Side-chain changes in a nanobody against reactive intermediate/imine deaminase

The target is reactive intermediate/imine deaminase, an enzyme that hydrolyses reactive by-products of amino acid metabolism. The binder is a 118-residue nanobody.

Target sequence: MSRQVIHTENAPAAIGTYSQAILVDNTLYLSGQIGLDPYSMELVEGIEAQIRRVFDNLKAVCEAAGGSLADIAKLNIFLTDLSNFQLVNQIMGEYFAQPYPARAALGVASLPKGALVEMDGIVIINQ

Starting nanobody: QVQLQESGGGLVQAGGSLRLSCAASGYTVSDYKHGWYRQAPGKEREFVAAIKRSGGTRYADSVKGRFTISRDNAKNTVYLQMNSLKPEDTAVYYCAAYDYRGGGGEYWGQGTQVTVSS

This is the structural model for those sequences.
């Protein structure tokens, strides 16, 4: 069983006691991503911009592991306001093609740095 | 121990230039991403410029074309060249360094004052 820390400059730096992702054999475990800009380390403004930034950050980490967003098997979505779930669905159509990942969406009380959305997931990297 | 020390701030006339330095100790500048940030009194800190480990750069729209971030690996120093300065550039300027490895940190200098007179 191999275990590899995945990191990339194209996603926000992992500041704290976590990694951007861990790859165990061909399974990639993604840390939660919020809408931080990887250059400025500042939260982008507004729910739509944050959803797009989260997908861009997840995409960058998947690519660092040799995969893509298409390799996400399970996507977990955390929103401070579940009414924004329909906007997540709309934007997912720009980032994903069928078949879509398995998915869960939850309302949460708050997210780090006052973020409006966070997502994590499990990726299967096929060779 | 990671430490950052800014220098090169001061008073300058509008249209003038300054070069800020961020001297690093406890790490190699080419191994970290760096950024310059600024904070005017009563305002939130804002992003100015960043340089990746790979050398790629990015600038806030308000400074693009006027400011240049660079580094000198031999001197273990990151620079911000500020040209065509405006009164709205008046702020305390901070250097930051980011370690991307798991368990890494975010490190900040103490800041250097830049004042642009009209």
């Amino acid at each position: 069983m191999s275990r590899q820390v995945i990191h990339t400059e194209n996603a926000p730096a992992a500041i704290g006691t976590y990694s951007q992702a861990i790859l165990v054999d061909n399974t990639l475990y993604l840390s939660g991503q919020i809408g931080l800009d990887p250059y400025s380390m500042e939260l982008v403004e507004g729910i739509e911009a944050q959803i797009r930034r989260v997908f861009d950050n997840l995409k960058a980490v998947c690519e660092a592991a040799g995969g893509s967003l298409a390799d996400i098997a399970k996507l977990n979505i955390f929103l401070t306001d579940l009414s924004n779930f329909q906007l997540v669905n709309q934007i997912m159509g720009e980032y994903f093609a069928q078949p879509y990942p398995a998915r869960a969406a939850l309302g949460v009380a708050s997210l780090p740095k006052g973020a409006l959305v966070e997502m994590d997931g499990i990726v299967i990297i096929n060779q | 121990q990671v430490q950052l020390q800014e220098s090169g701030g001061g008073l300058v006339q509008a249209g003038g230039s300054l070069r800020l330095s961020c001297a690093a100790s406890g790490y190699t500048v080419s191994d970290y991403k760096h950024g310059w940030y600024r904070q005017a009194p009563g305002k939130e800190r804002e992003f100015v410029a960043a340089i990746k480990r790979s050398g790629g750069t990015r600038y806030a729209d308000s400074v693009k074309g006027r400011f240049t971030i660079s580094r000198d690996n031999a001197k273990n120093t990151v620079y911000l060249q500020m040209n065509s300065l405006k009164p709205e550039d008046t702020a305390v300027y901070y250097c930051a360094a980011y370690d991307y490895r798991g368990g890494g940190g975010e490190y900040w200098g103490q800041g250097t004052q830049v004042t642009v007179s009209s």

The site consists of target loops spanning roughly His7 to Ser19 and Asp37 to Glu42, and the nanobody meets it with all three CDR loops and part of its framework. Numbering is sequential along each chain and follows no antibody scheme. All structures and binding outcomes here come from computer models, and none is measured. Each variant is built on and compared with the incumbent, the best design so far.

The first variant changes Arg58 to Ile in CDR2, where the arginine forms a salt bridge with target Asp37 and packs against target Tyr39. The result is a predicted loss. The model cannot place this variant reliably, but isoleucine has no charge to offer Asp37, which probably contributes.

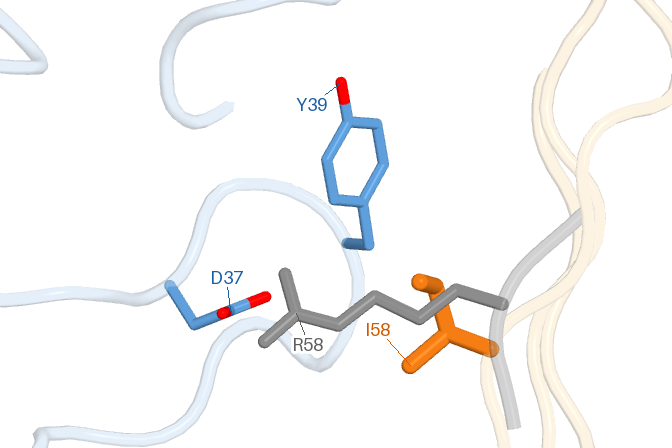
Arg58 to Ile beside target Asp37 and Tyr39, with the old side chain in gray, the new one in orange and target residues in blue. These views use one predicted model apiece and draw its polar contacts as dashes; the description keeps to bonds found in a majority of the models.

The next variant combines Arg53 to Lys, Tyr98 to Glu and Asp99 to His. In CDR2, Arg53 lies against target Glu9 and hydrogen-bonds to it through its backbone. In CDR3, Tyr98 packs on target Ile15 and Met41, while Asp99 grazes Ala13 and Ala14. A large predicted loss follows, with no dependable binding geometry. Placing a carboxylate against two hydrophobic side chains is a plausible cause, although Glu98 is not tested alone.

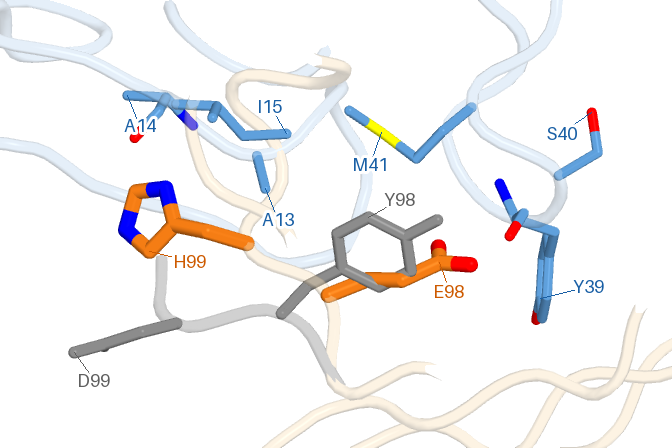
Asp99 to His and Tyr98 to Glu, laid onto the earlier pose near target Ala13, Ala14, Ile15 and Met41.

Gly102 to Trp alters a CDR3 residue that only brushes target Tyr18 and Ser19. This gives a predicted loss, and the pose becomes uncertain. The loop may lack room for an indole ring, or may need glycine's flexibility.

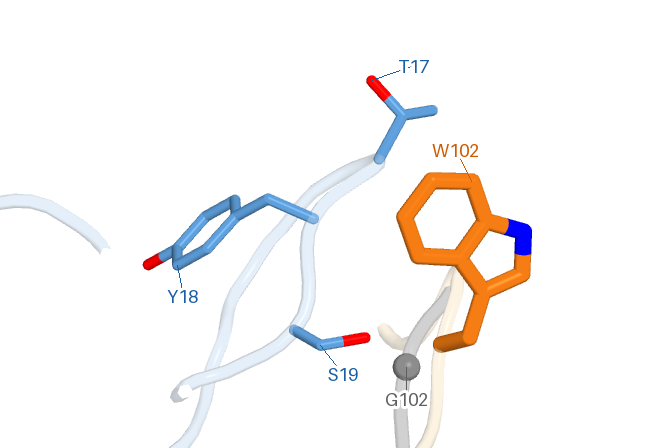
Gly102 to Trp near target Thr17, Tyr18 and Ser19.

Lys52 to Leu replaces a CDR2 side chain that packs on target Glu9 and Tyr39 and hydrogen-bonds to Asn10. The change brings a predicted gain, and the variant becomes the incumbent. Leucine keeps both packing partners without the hydrogen bond, and binder Lys33 now reaches target Met41. In this setting, nonpolar packing may be worth more than a bond made by a partly buried charge.

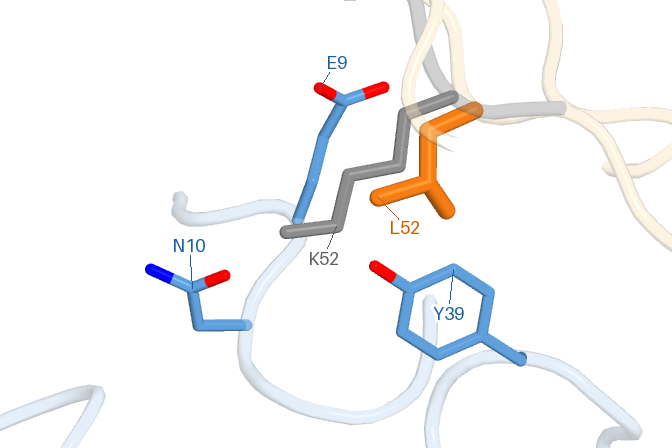
Lys52 to Leu with target Glu9, Asn10 and Tyr39.

Thr57 to His, Tyr100 to His and Gly103 to Ser are then made together. In the incumbent, Thr57 skims target Tyr39, Tyr100 rests on target His7, and Gly103 forms backbone hydrogen bonds with target Gly16 and Tyr18. The combination shows a predicted loss. His57 stays peripheral, and His100 bonds to the Thr8 backbone and packs on Glu9 and Ala13, but Ser103 retains only a light touch on Gly16. The missing backbone bonds may outweigh the new contacts, though the changes are not separated.

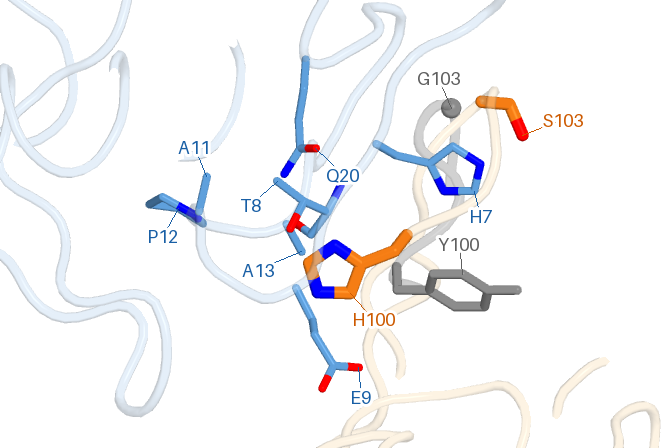
Tyr100 to His and Gly103 to Ser, with target residues including His7, Thr8, Glu9 and Ala13.

Another variant carries Leu52 to Arg, Gly56 to Val and Arg58 to Lys, all in CDR2. Each old residue touches target Tyr39, Gly56 only faintly, while Leu52 also packs on Glu9 and Arg58 pairs with Asp37. The predicted loss is large, and no reliable pose emerges. Crowding around Tyr39 by the bulkier Arg52 and Val56 is possible, but no single change can be blamed.

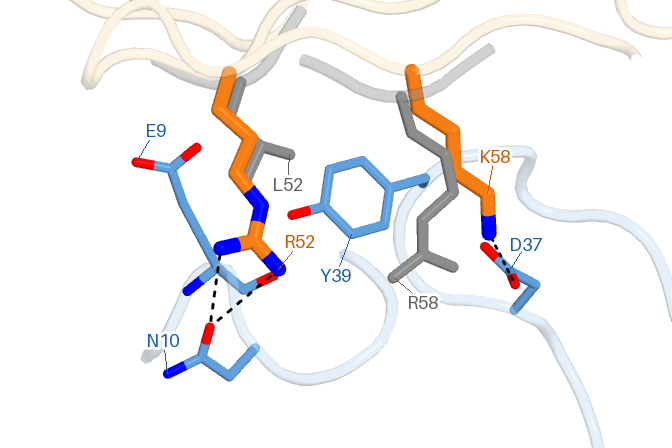
Leu52 to Arg and Arg58 to Lys near target Glu9, Asn10, Asp37 and Tyr39.

Gly103 to Leu, made alone, revisits the residue whose backbone pairs with target Gly16 and Tyr18. It produces a predicted loss. Leu103 has no stable contact with the target, and neighbouring Gly104 loses its own backbone bond to Gly16. Since serine also gives up the pairing at 103, the close approach of the two backbones probably requires glycine.

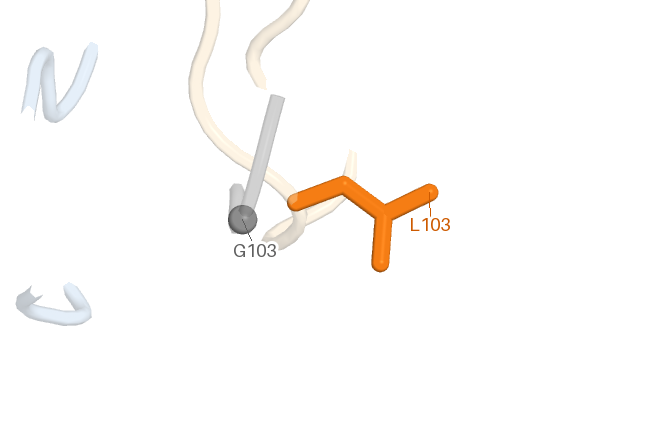
Gly103 to Leu, with the old binder laid onto the new pose and no target residue close enough to be drawn.

Ala50 to Glu, Arg58 to Leu and Tyr100 to Pro come next. Ala50 and Arg58 both pack on target Tyr39, Arg58 also bridges to Asp37, and Tyr100 lies on His7. Together they give a large predicted loss and an unresolved pose. Each could contribute: glutamate brings charge to a packing position, leucine cannot form the salt bridge, and proline constrains the CDR3 backbone.

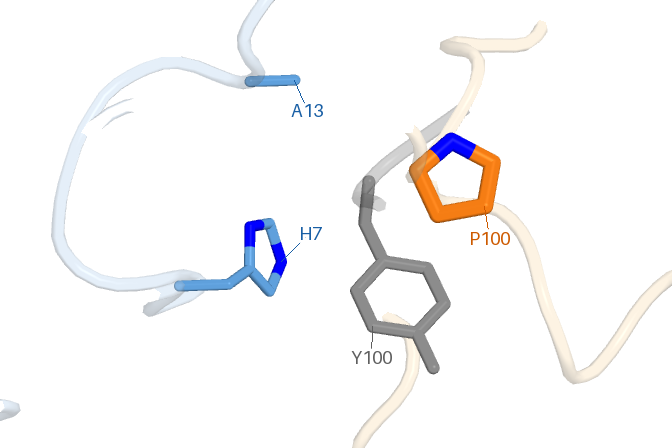
Tyr100 to Pro, laid onto the earlier pose beside target His7 and Ala13.

The following variant makes Ala50 to Leu, Ser54 to Lys and Gly105 to Thr. Ala50 sits against target Tyr39, Ser54 hydrogen-bonds to target Glu9 through backbone and side chain, and Gly105 grazes target Ile15. This set incurs a large predicted loss, and the model settles on no clear placement. All three changes enlarge small residues, so steric interference is a reasonable guess.

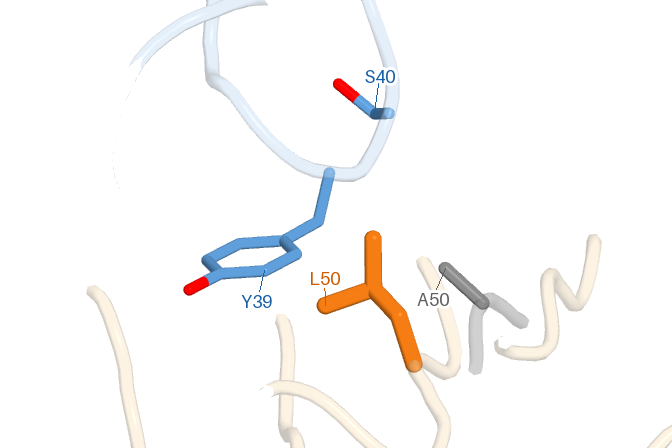
Ala50 to Leu beside target Tyr39 and Ser40.

Arg58 to Lys is now tested alone, at the position that pairs with target Asp37 and packs on Tyr39. It yields a predicted gain and is carried forward. Lysine preserves both interactions, so the contacts do not explain its advantage. The earlier loss in a variant containing Lys58 therefore probably arose from the accompanying changes or their combination.

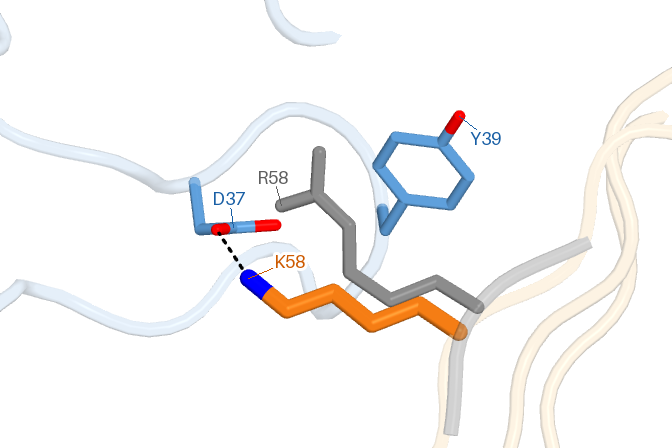
Arg58 to Lys with target Asp37 and Tyr39.

The next set comprises Lys33 to Leu, Leu52 to Lys and Arg53 to Lys. In CDR1, Lys33 bonds to the backbone of target Pro38 and packs on Met41. Leu52 packs on target Glu9 and Tyr39, and the Arg53 backbone bonds to Glu9. The outcome is a predicted gain, making this the incumbent. Leu33 packs on Tyr39 and Lys53 keeps the backbone bond, while Lys52 retains the packing, recovers its bond to Asn10 and forms a salt bridge with Glu9. Lysine at 52 earlier fared worse than leucine, so its value may depend on having an uncharged residue at 33, or the other changes may offset its cost.

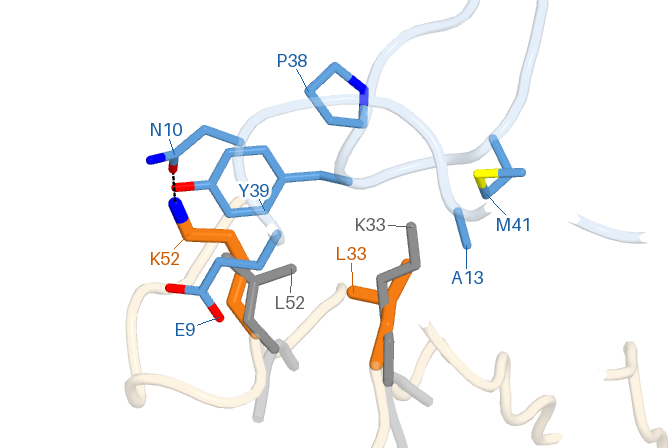
Leu52 to Lys and Lys33 to Leu among target Glu9, Asn10, Pro38, Tyr39 and Met41.

Gly56 to Ser, Thr57 to Val and Asp99 to Glu affect the margins of the interface, where Gly56 and Thr57 brush target Tyr39 and Asp99 brushes target Ala13 and Ala14. The variant registers a predicted gain, and all three changes are kept. Ser56 now packs on Tyr39, while Val57 and Glu99 remain in light contact. Elsewhere, Leu33 extends its packing to target Met41, and Lys52 bonds to the Glu9 backbone. A slightly closer overall fit may be responsible.

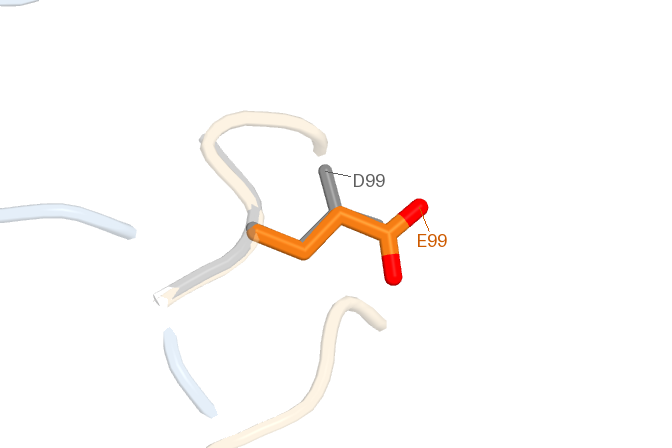
Asp99 to Glu, with no target residue close enough to be drawn.

Leu33 to Ile exchanges the residue packed on target Tyr39 and Met41 for its isomer. A large predicted loss results. Ile33 leaves both partners and touches Glu9 instead. Binder Tyr98 loses target Ile15 and Gly103 loses its bond to Gly16, while new contacts with target Thr8, Ala14 and Glu42 apparently fail to compensate. Branching next to the backbone seems to shift the interface, suggesting that shape matters here as well as hydrophobicity.

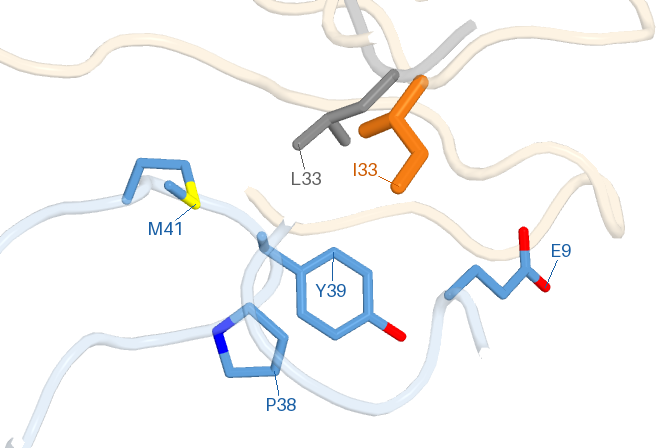
Leu33 to Ile with target Glu9, Pro38, Tyr39 and Met41.

Lys53 to Arg restores the starting residue at a position whose backbone bonds to target Glu9. Predicted binding is essentially unchanged, and the incumbent stands. The bond persists, as expected for a contact that does not use the side chain.

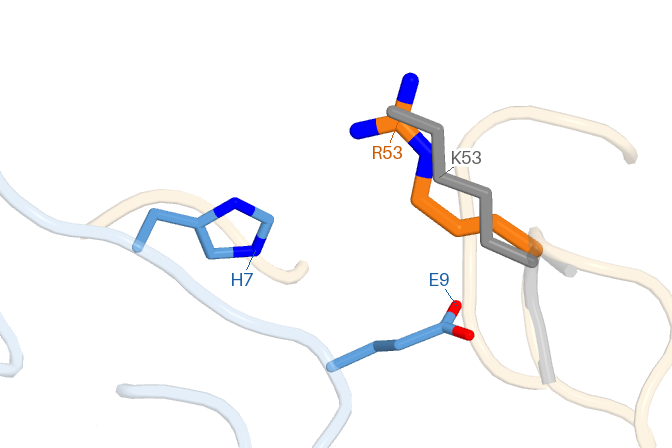
Lys53 to Arg near target His7 and Glu9.

A further variant combines Leu33 to Phe, Val57 to Leu and Gly104 to Asp. Leu33 packs on target Tyr39 and Met41, Val57 skims Tyr39, and the Gly104 backbone pairs with target Gly16. The variant suffers a large predicted loss and has no trustworthy pose. Phenylalanine may overfill the space at 33 and aspartate may disturb the backbone pairing, but neither is isolated.

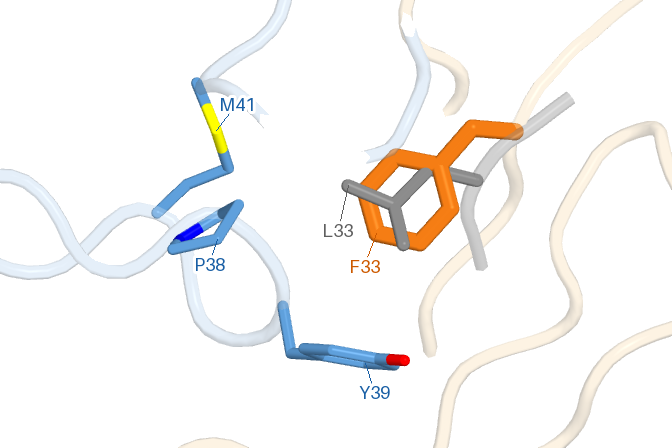
Leu33 to Phe beside target Pro38, Tyr39 and Met41.

Tyr100 to Asn removes a ring that now packs on target Glu9 and Ala13. This is a predicted loss. Asn100 keeps Ala13 and bonds to the Thr8 backbone, and Gly104 gains a bond to Ala14, but the Glu9 packing disappears and Leu33 loses Met41. As in the His100 variant, a bond to Thr8 brings no net benefit, perhaps because tyrosine's larger surface helps seat the loop.

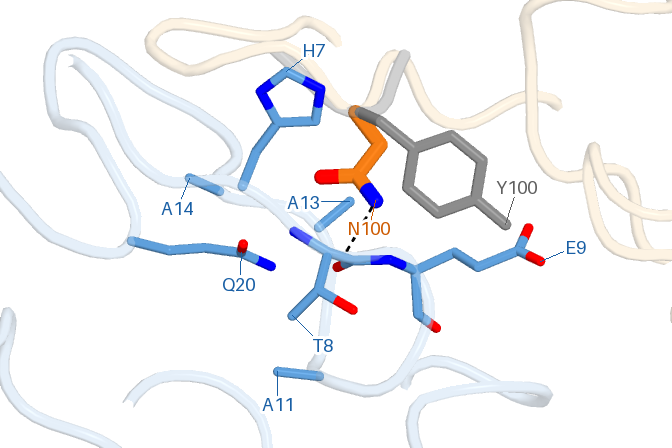
Tyr100 to Asn with target residues including Thr8, Glu9, Ala13 and Ala14.

The best design overall is the incumbent, which differs from the start by Lys33 to Leu, Arg53 to Lys, Gly56 to Ser, Thr57 to Val, Arg58 to Lys and Asp99 to Glu. It shows a large predicted gain over the start, and its interface is modelled with confidence.

Final nanobody: QVQLQESGGGLVQAGGSLRLSCAASGYTVSDYLHGWYRQAPGKEREFVAAIKKSGSVKYADSVKGRFTISRDNAKNTVYLQMNSLKPEDTAVYYCAAYEYRGGGGEYWGQGTQVTVSS

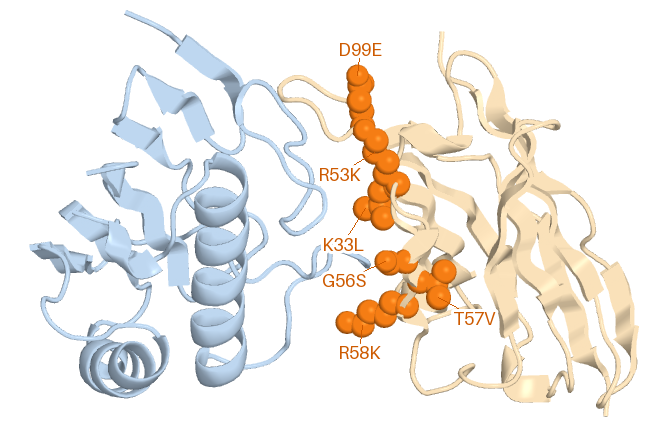
The final complex, with the target in pale blue, the binder in pale orange and side chains that differ from the start as orange spheres.

The predictions favor a binder that surrounds target Tyr39 with compact packing: leucine at 33, which also reaches Met41, and small residues at 50 and 56. Target Asp37 is best met by a positive charge at 58, preferably lysine. Around target Glu9 and Asn10, the favored arrangement is Lys52 in the presence of Leu33, Ser54, and either lysine or arginine at 53. In CDR3, the models favor keeping Tyr98 on target Ile15 and Met41, Tyr100 on Glu9 and Ala13, and glycines at 103 and 104 for backbone pairing with Gly16. Framework Tyr37 and Phe47 contact target Ser40, and binder Glu106 packs on Ile15, but none of these is varied. Single changes argue against isoleucine at 33 or 58, asparagine at 100, and bulky residues at 102 or 103. The case against enlarging residues 50, 54 and 104 or putting a charge at 98 is less certain, since it rests on combined changes.